User: The target is BA177_14225, a UPF0102 protein from Gammaproteobacteria, and the binder is a 67-residue helical minibinder.

Target sequence: MPLPAHLKRGAEAENYALSWLRRHKLQCLARNIRSRFGEIDLVMEDGRTIVFVEVRYRGANNRLSAAQSVDHRKQHKLTLTASWYLARNPSLQHRPVRFDVVAIDGRSADRSALQWIKDAFRPGA

Starting binder: NKKDSPRGKEIMATIKLFEKLLELVREELLSMMASGKSSEEDIEDAAGDFLEVAAELVEVREELARL

Predicted complex (target, then binder):
């Protein structure tokens, strides 16, 4: 049960986040990009800006807030993966880049329990 | 000179991206070592990230040299 339930919840959260971002006029460029450093859940386009999105989901028994800031180690791995992606997509290298977090609280019956944290961190700030 | 080509310029821009990232990882590693608040495991992981970025930079620089 862990594998199917885990995959199902992960896919549901990512799909919900994608739908939310599309309603706010972002377009999806890629999903589940991977590098030797890590992976990024969604790559979106917000006007001219390329947005790398980390989707966080908290289940019913998890006390940690999904909106909790991304720690320094995770920030570096996301930054390395984003740079690897840009290196493989030269047409995007001149565009502004942003890192967002979409936090979904699975404990709420209200599907509006989503927090979209724009510009959640900046590499080298 | 092929390094002045559009492809060569893209490779040089990629090199600059990885050079900046290498500096950021280096500074983070040094800060962790200086603070005394990071475990040896976390420091080793950060050192691994430094080495991975350095390896990517070597590969891209070799690509430029082969133009």
């Amino acid at each position: 049960m862990p594998l199917p339930a885990h995959l199902k919840r992960g896919a549901e959260a990512e799909n919900y986040a994608l739908s939310w971002l599309r309603r706010h006029k972002l377009q999806c460029l890629a999903r589940n990009i991977r590098s030797r450093f890590g992976e990024i859940d969604l790559v979106m386009e917000d006007g001219r800006t390329i947005v790398f999105v980390e989707v966080r989901y908290r289940g019913a028994n998890n006390r940690l807030s999904a909106a909790q800031s991304v720690d320094h180690r995770k920030q570096h791995k996301l930054t390395l993966t984003a740079s690897w992606y840009l290196a493989r997509n030269p047409s995007l290298q001149h565009r502004p880049v942003r890192f967002d977090v979409v936090a979904i609280d699975g404990r709420s019956a209200d599907r509006s329990a989503l927090q979209w944290i724009k510009d959640a961190f900046r590499p080298g700030a | 000179n092929k390094k002045d080509s559009p492809r060569g310029k893209e490779i040089m821009a990629t090199i600059k991206l990885f050079e900046k990232l290498l500096e950021l990882v280096r500074e983070e590693l040094l800060s962790m070592m200086a603070s005394g608040k990071s475990s040896e495991e976390d420091i080793e992981d950060a050192a691994g990230d430094f080495l991975e970025v350095a390896a990517e930079l070597v590969e891209v620089r070799e690509e430029l040299a082969r133009l």

Where do they meet?

Model: The site is a mostly helical stretch of the target, running from basic R73 and K77 past nonpolar L80 and A87 to P90, plus a loop bearing R36 and F37. The binder's first helix lies along that stretch, while its second faces the basic residues and the loop. None of these binders has been made or assayed, so all structures and binding effects are predictions.

User: What does T14->E + D45->Y do?

Model: Predicted binding is weaker. In the starting design, binder T14 rests against target A87, and binder D45 forms salt bridges with target R73 and K77. The candidate has no reliable pose, but a charge beside a nonpolar alanine and the loss of those bridges are both plausible costs.

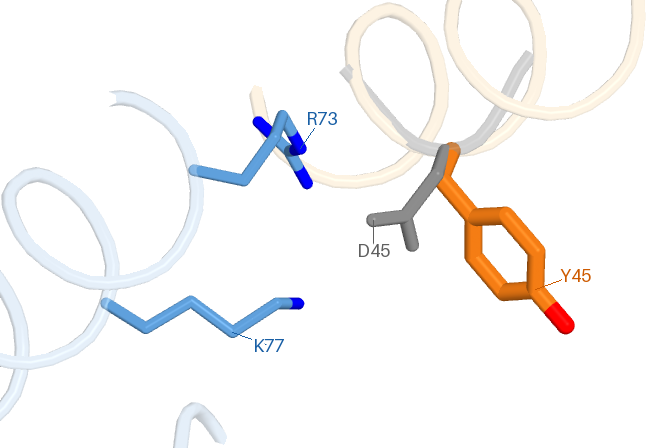
D45->Y is overlaid on the earlier pose near target R73 and K77, with the old side chain gray, the new one orange and target residues blue. Only one of the repeated predictions is pictured each time, with dashes for its possible hydrogen bonds; the text counts only contacts that most of the models share.

User: And D49->W + E56->V?

Model: This pair is computed to be unfavorable. On the second helix, D49 pairs with target R73 and K77, and E56 with target R36. Nonpolar replacements cannot form those salt bridges, which may be the cause, though the candidate's placement is too uncertain to tell.

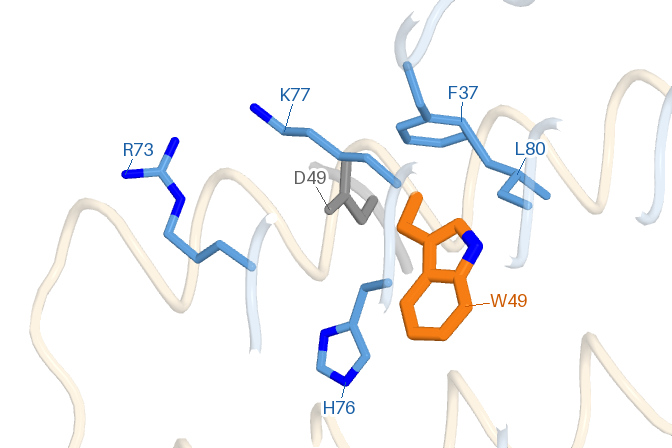
D49->W is shown with target F37, R73, H76, K77 and L80.

User: What about D45->E + D49->N + E52->Q?

Model: Predicted binding is weaker, so the starting binder remains the working design. The mutations lengthen one acid facing target R73 and K77, neutralize the other, and remove the charge from binder E52, which lies against target F37. No dependable pose emerges, and the effects cannot be separated.

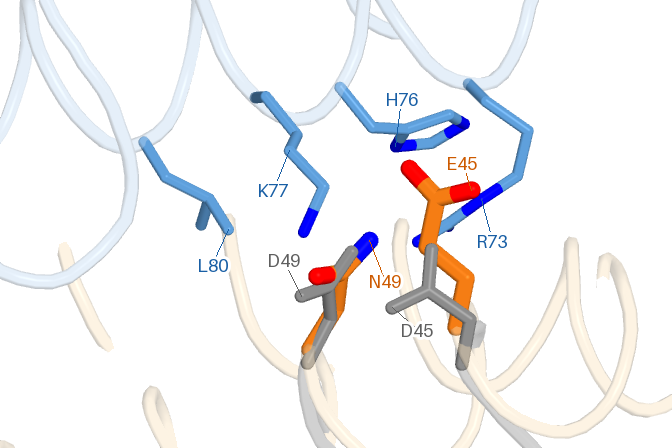
D49->N and D45->E are overlaid on the earlier pose beside target R73, H76, K77 and L80.

User: How does L17->G + L24->M fare?

Model: Predicted binding is much stronger, and this becomes the working design. Binder L17 has no stable contact, while G17 just grazes target A87 and Q93. Binder position 24 trades target G124 for S83 as the pose shifts. Binder A13 now meets target P90 and makes a backbone hydrogen bond to Q93, and binder T14 swaps its packing against target A87 for a hydrogen bond to that residue's backbone. Binder L21 loses target S83, and binder D49 loses target L80.

Glycine may let the helix sit closer, and flexible methionine may suit the new fit, but neither mutation can be credited alone.

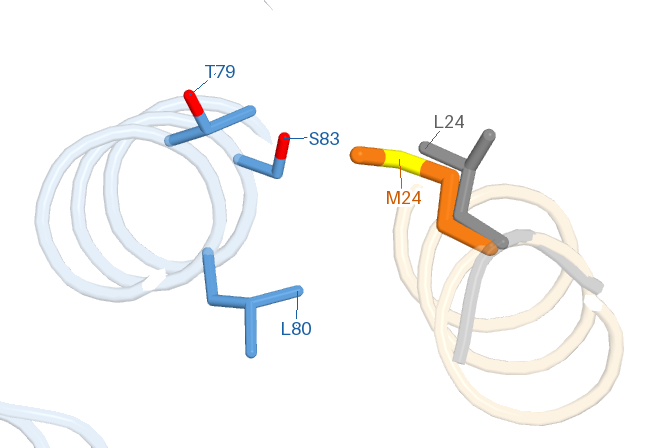
L24->M is shown near target T79, L80 and S83, with the old binder overlaid on the new pose.

User: What happens with G17->E + M24->E?

Model: It is computed to be strongly unfavorable, with no trustworthy pose. Binder G17 lies close to target A87 and Q93, and binder M24 rests on target S83. Glutamate probably crowds the first spot and brings a poorly accommodated charge to the second.

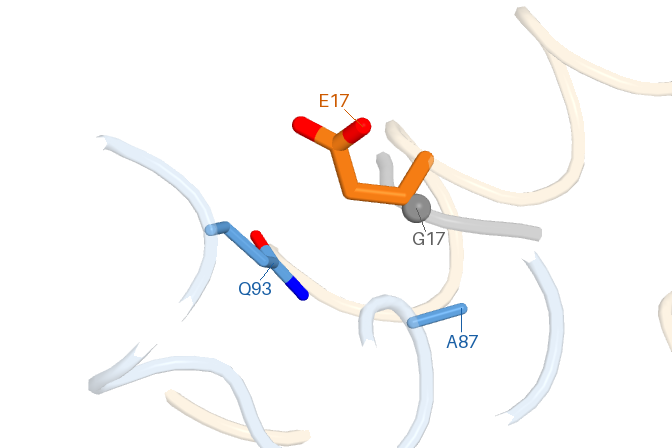
G17->E is shown with target A87 and Q93.

User: And E10->A + A13->I?

Model: Binding is predicted to be weaker. Binder I13 keeps alanine's contact with target P90 and the backbone hydrogen bond to Q93, while binder A10 only brushes P90. Further along, target S83 passes from binder M24 to L21. The branched isoleucine may nudge the helix, although its effect is not isolated.

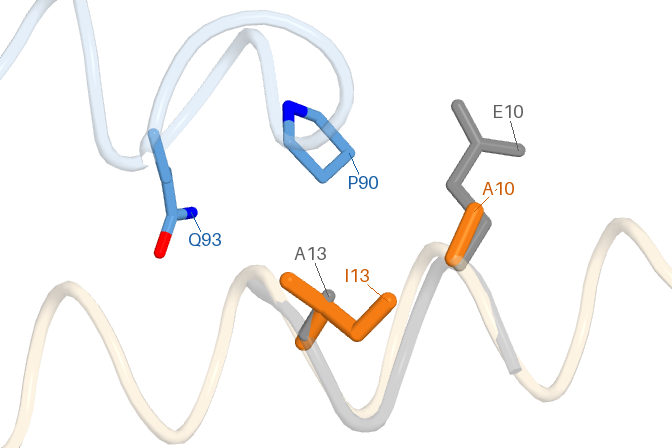
A13->I and E10->A appear beside target P90 and Q93.

User: What does D45->E + D49->N do on this design?

Model: Predicted binding is stronger, and both mutations are carried forward. In the shifted pose, binder D45 has no lasting partner, whereas the longer E45 just reaches target R73 and K77. Binder N49 stays against target F37 but gives up aspartate's salt bridge to K77, and binder T14 loses its hydrogen bond to target A87. These contacts do not readily explain the gain.

The earlier candidate with these mutations also has E52->Q and comes from the starting design, so either difference could account for the reversal.

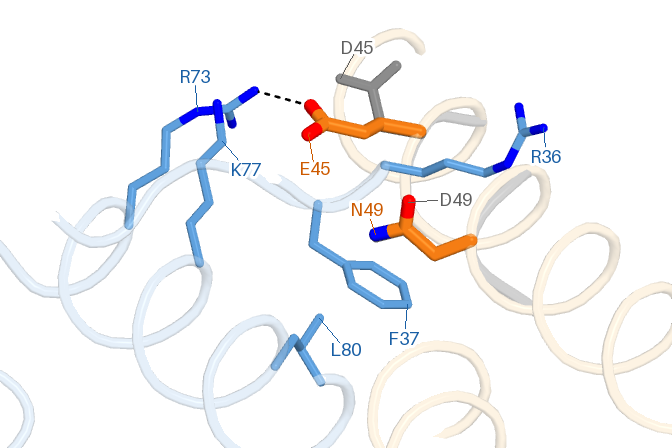
D49->N and D45->E are shown with target R36, F37, R73, K77 and L80.

User: How about E10->D + E28->P + N49->D?

Model: Predicted binding is about the same, and the working design stays. Binder position 10 still skims target P90, and position 49 still lies on target F37. Binder P28 lacks glutamate's contact with target H76, while binder T14 regains its hydrogen bond to target A87. The changes may be individually minor, or they may cancel.

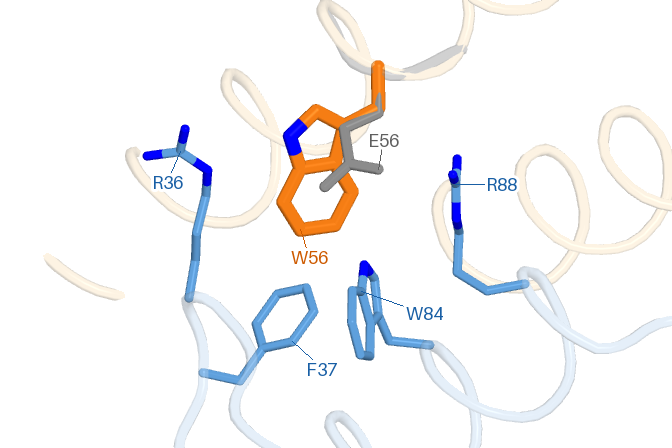
N49->D is shown with target R36, F37 and L80.

User: Taking T14->W + E56->W on that same working design, what is the result?

Model: Predicted binding is far weaker.Binder T14 sits lightly against target A87, P90 and Q93, and binder E56 hydrogen-bonds to target W84. The candidate cannot be placed reliably. Tryptophan may be too large at position 14, and at 56 it removes a hydrogen-bond acceptor.

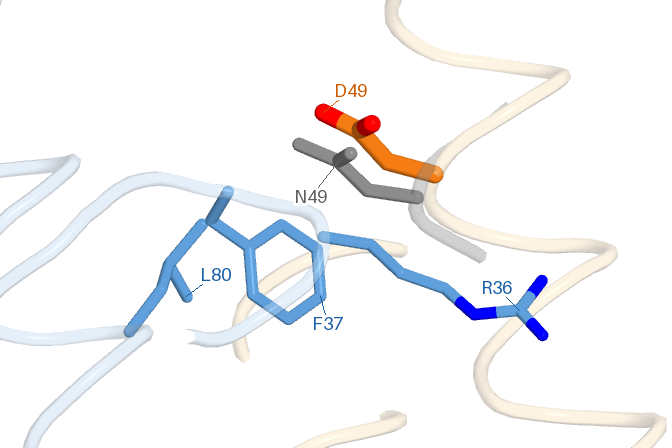
This close-up shows N49->D with target R36, F37 and L80, whereas the preceding one, contrary to its caption, shows E56->W overlaid on the earlier pose with target R36, F37, W84 and R88.

User: And F18->Y + E45->W + N49->Y?

Model: The combination is computed to be highly unfavorable, and its pose is unresolved. Binder F18 nestles among target W84, A87 and R88, where an added hydroxyl may fit poorly. Large rings also replace binder E45, near target R73 and K77, and binder N49, against target F37. Crowding is plausible, but its source is unclear.

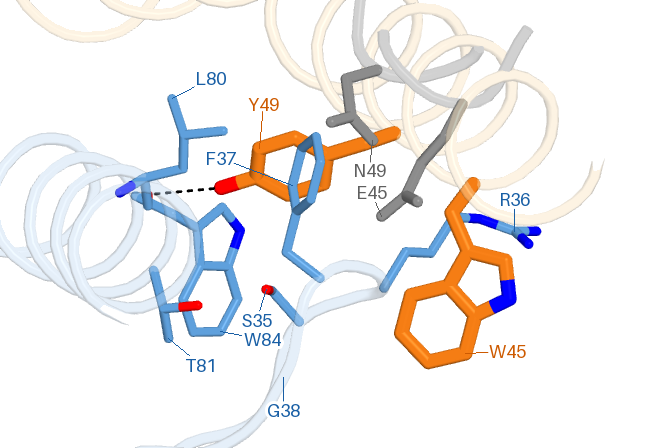
N49->Y and E45->W are shown with target residues including R36, F37, L80 and W84.

User: What about M12->K + E28->P + M32->A?

Model: This is computed to be favorable and becomes the working design. Binder positions 12 and 32 have no persistent target contact before or after. Binder P28 touches target H76 more lightly than glutamate does, and binder L21 gains contact with target L80. Proline can bend a helix, which might adjust the fit, but E28->P also appears in a neutral candidate, so the cause remains open.

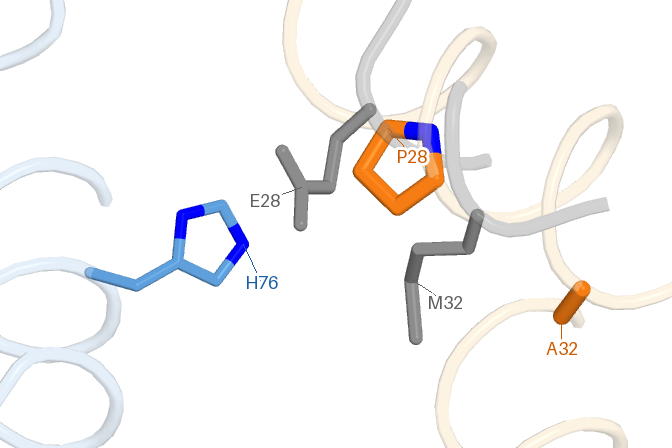
E28->P and M32->A are shown with target H76.

User: What does E10->A + A55->K do?

Model: Predicted binding is essentially unchanged, so neither mutation is kept. Shortening binder E10 loosens its contact with target P90, apparently at little cost, and binder position 55 engages the target with neither side chain.

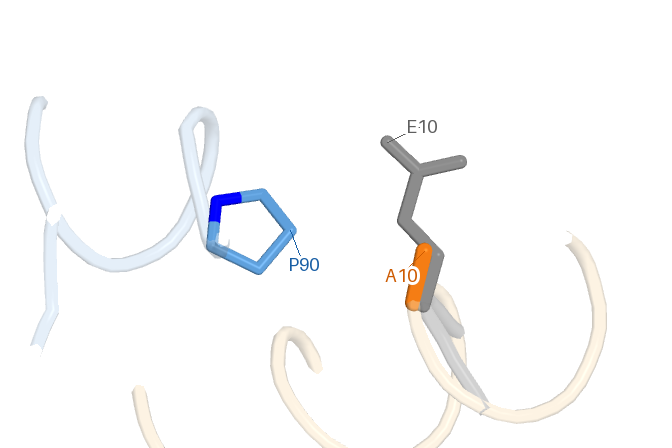
E10->A is shown beside target P90.

User: And D42->Q + E56->F?

Model: Binding is predicted to be much weaker. In the working design, binder D42 forms a salt bridge with target R73, and binder E56 with target R88. Binder Q42 finds no stable partner, while F56 leans on target W84. The aromatic contact seems a poor substitute for the lost charge pairing.

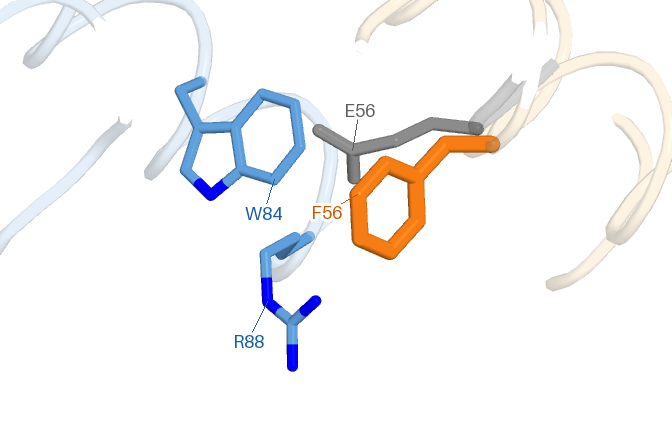
E56->F is shown with target W84 and R88.

User: How does E10->A + V58->A compare?

Model: It is computed to be roughly neutral, leaving the working design in place. Binder A10 again only grazes target P90, and binder position 58 has no regular contact as valine or alanine.

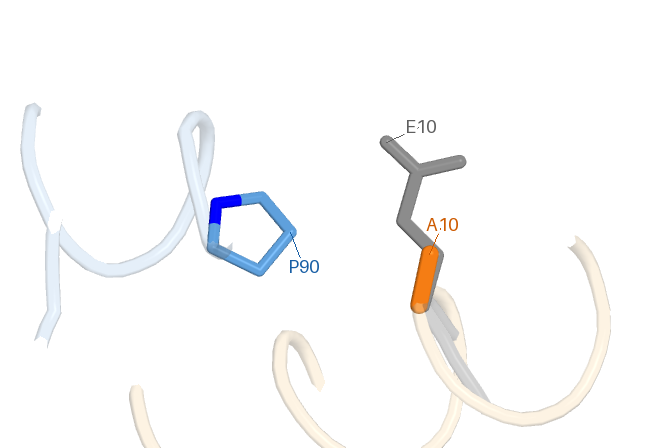
E10->A appears next to target P90.

User: And E10->A + A55->K + V60->A?

Model: Predicted binding hardly moves, and the candidate is not adopted. Binder position 10 eases away from target P90, while positions 55 and 60 stay out of the interface. Binder L21 gains target S83, and binder D42 loses its bridge to target R73, which suggests that this bridge is not essential.

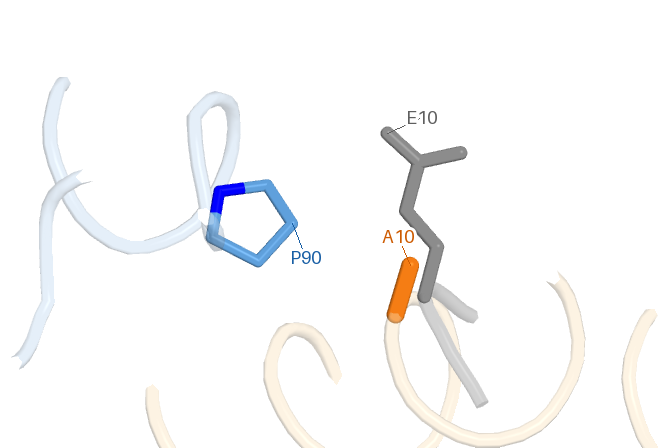
E10->A is drawn with target P90.

User: What happens with M24->F + E56->Y?

Model: The pair is computed to be strongly unfavorable. Binder M24 lies against target L80 and S83, whereas F24 meets T79 and L80. Binder Y56 rests on target W84 in place of the salt bridge to R88. Binder E52 also gains W84, but binder L21 loses target F37 and L80. The rigid rings may disturb that central packing, and the missing charge may add to the cost.

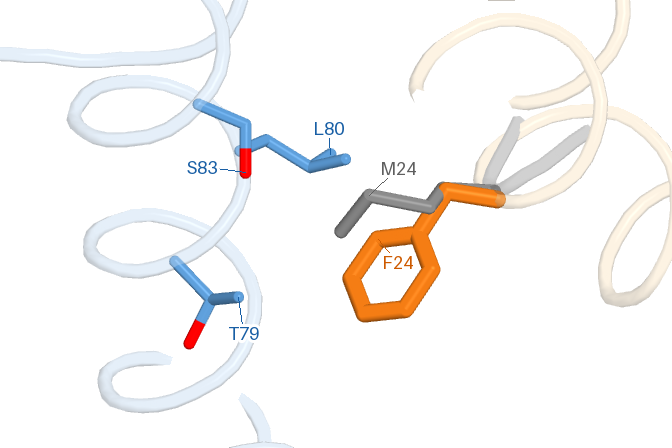
M24->F is shown with target T79, L80 and S83.

User: Which design is best overall?

Model: It is the one carrying M12->K + L17->G + L24->M + E28->P + M32->A + D45->E + D49->N. Its predicted binding is far stronger than the starting binder's, and its interface is modelled with confidence.

Final binder: NKKDSPRGKEIKATIKGFEKLLEMVREPLLSAMASGKSSEEDIEEAAGNFLEVAAELVEVREELARL

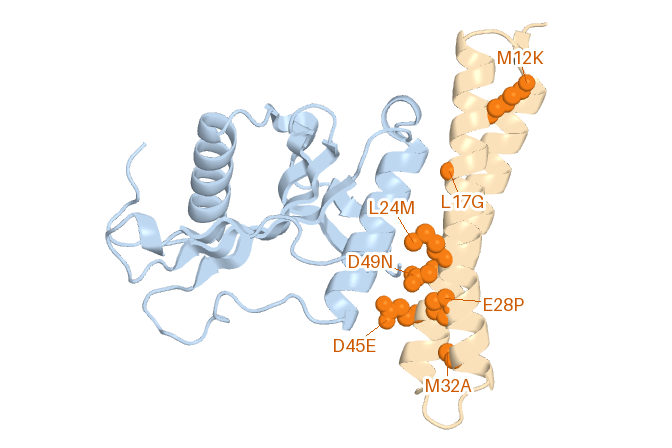
The whole complex shows the target in pale blue and the binder in pale orange, with side chains that differ from the start as orange spheres.

User: So what does this target want from a binder?

Model: The predictions favor a nonpolar center. Binder F18 sits against target W84, A87 and R88, while binder L21, M24 and V25 gather around target L80, and binder L21 and V53 meet target F37. Glycine at binder position 17 together with methionine at 24 gives the largest predicted gain. Small residues also seem to suit binder positions 13 and 14, near target P90 and Q93.

Around that center, the predictions favor polar side chains. Binder E56 pairs with target R88, and binder D42, perhaps less importantly, with target R73. Binder N49 and the backbone of G48 hydrogen-bond to target R36, which also lies against binder E52. Binder positions 10, 55, 58 and 60 tolerate the changes tried.

The predictions argue against bulky residues at binder positions 13 and 14, acids at 17 and 24, and aromatic rings at 24, 45, 49 or 56. Every candidate that replaces E56 has weaker predicted binding. All these mutations come in combinations, so each warning about a single position is an inference.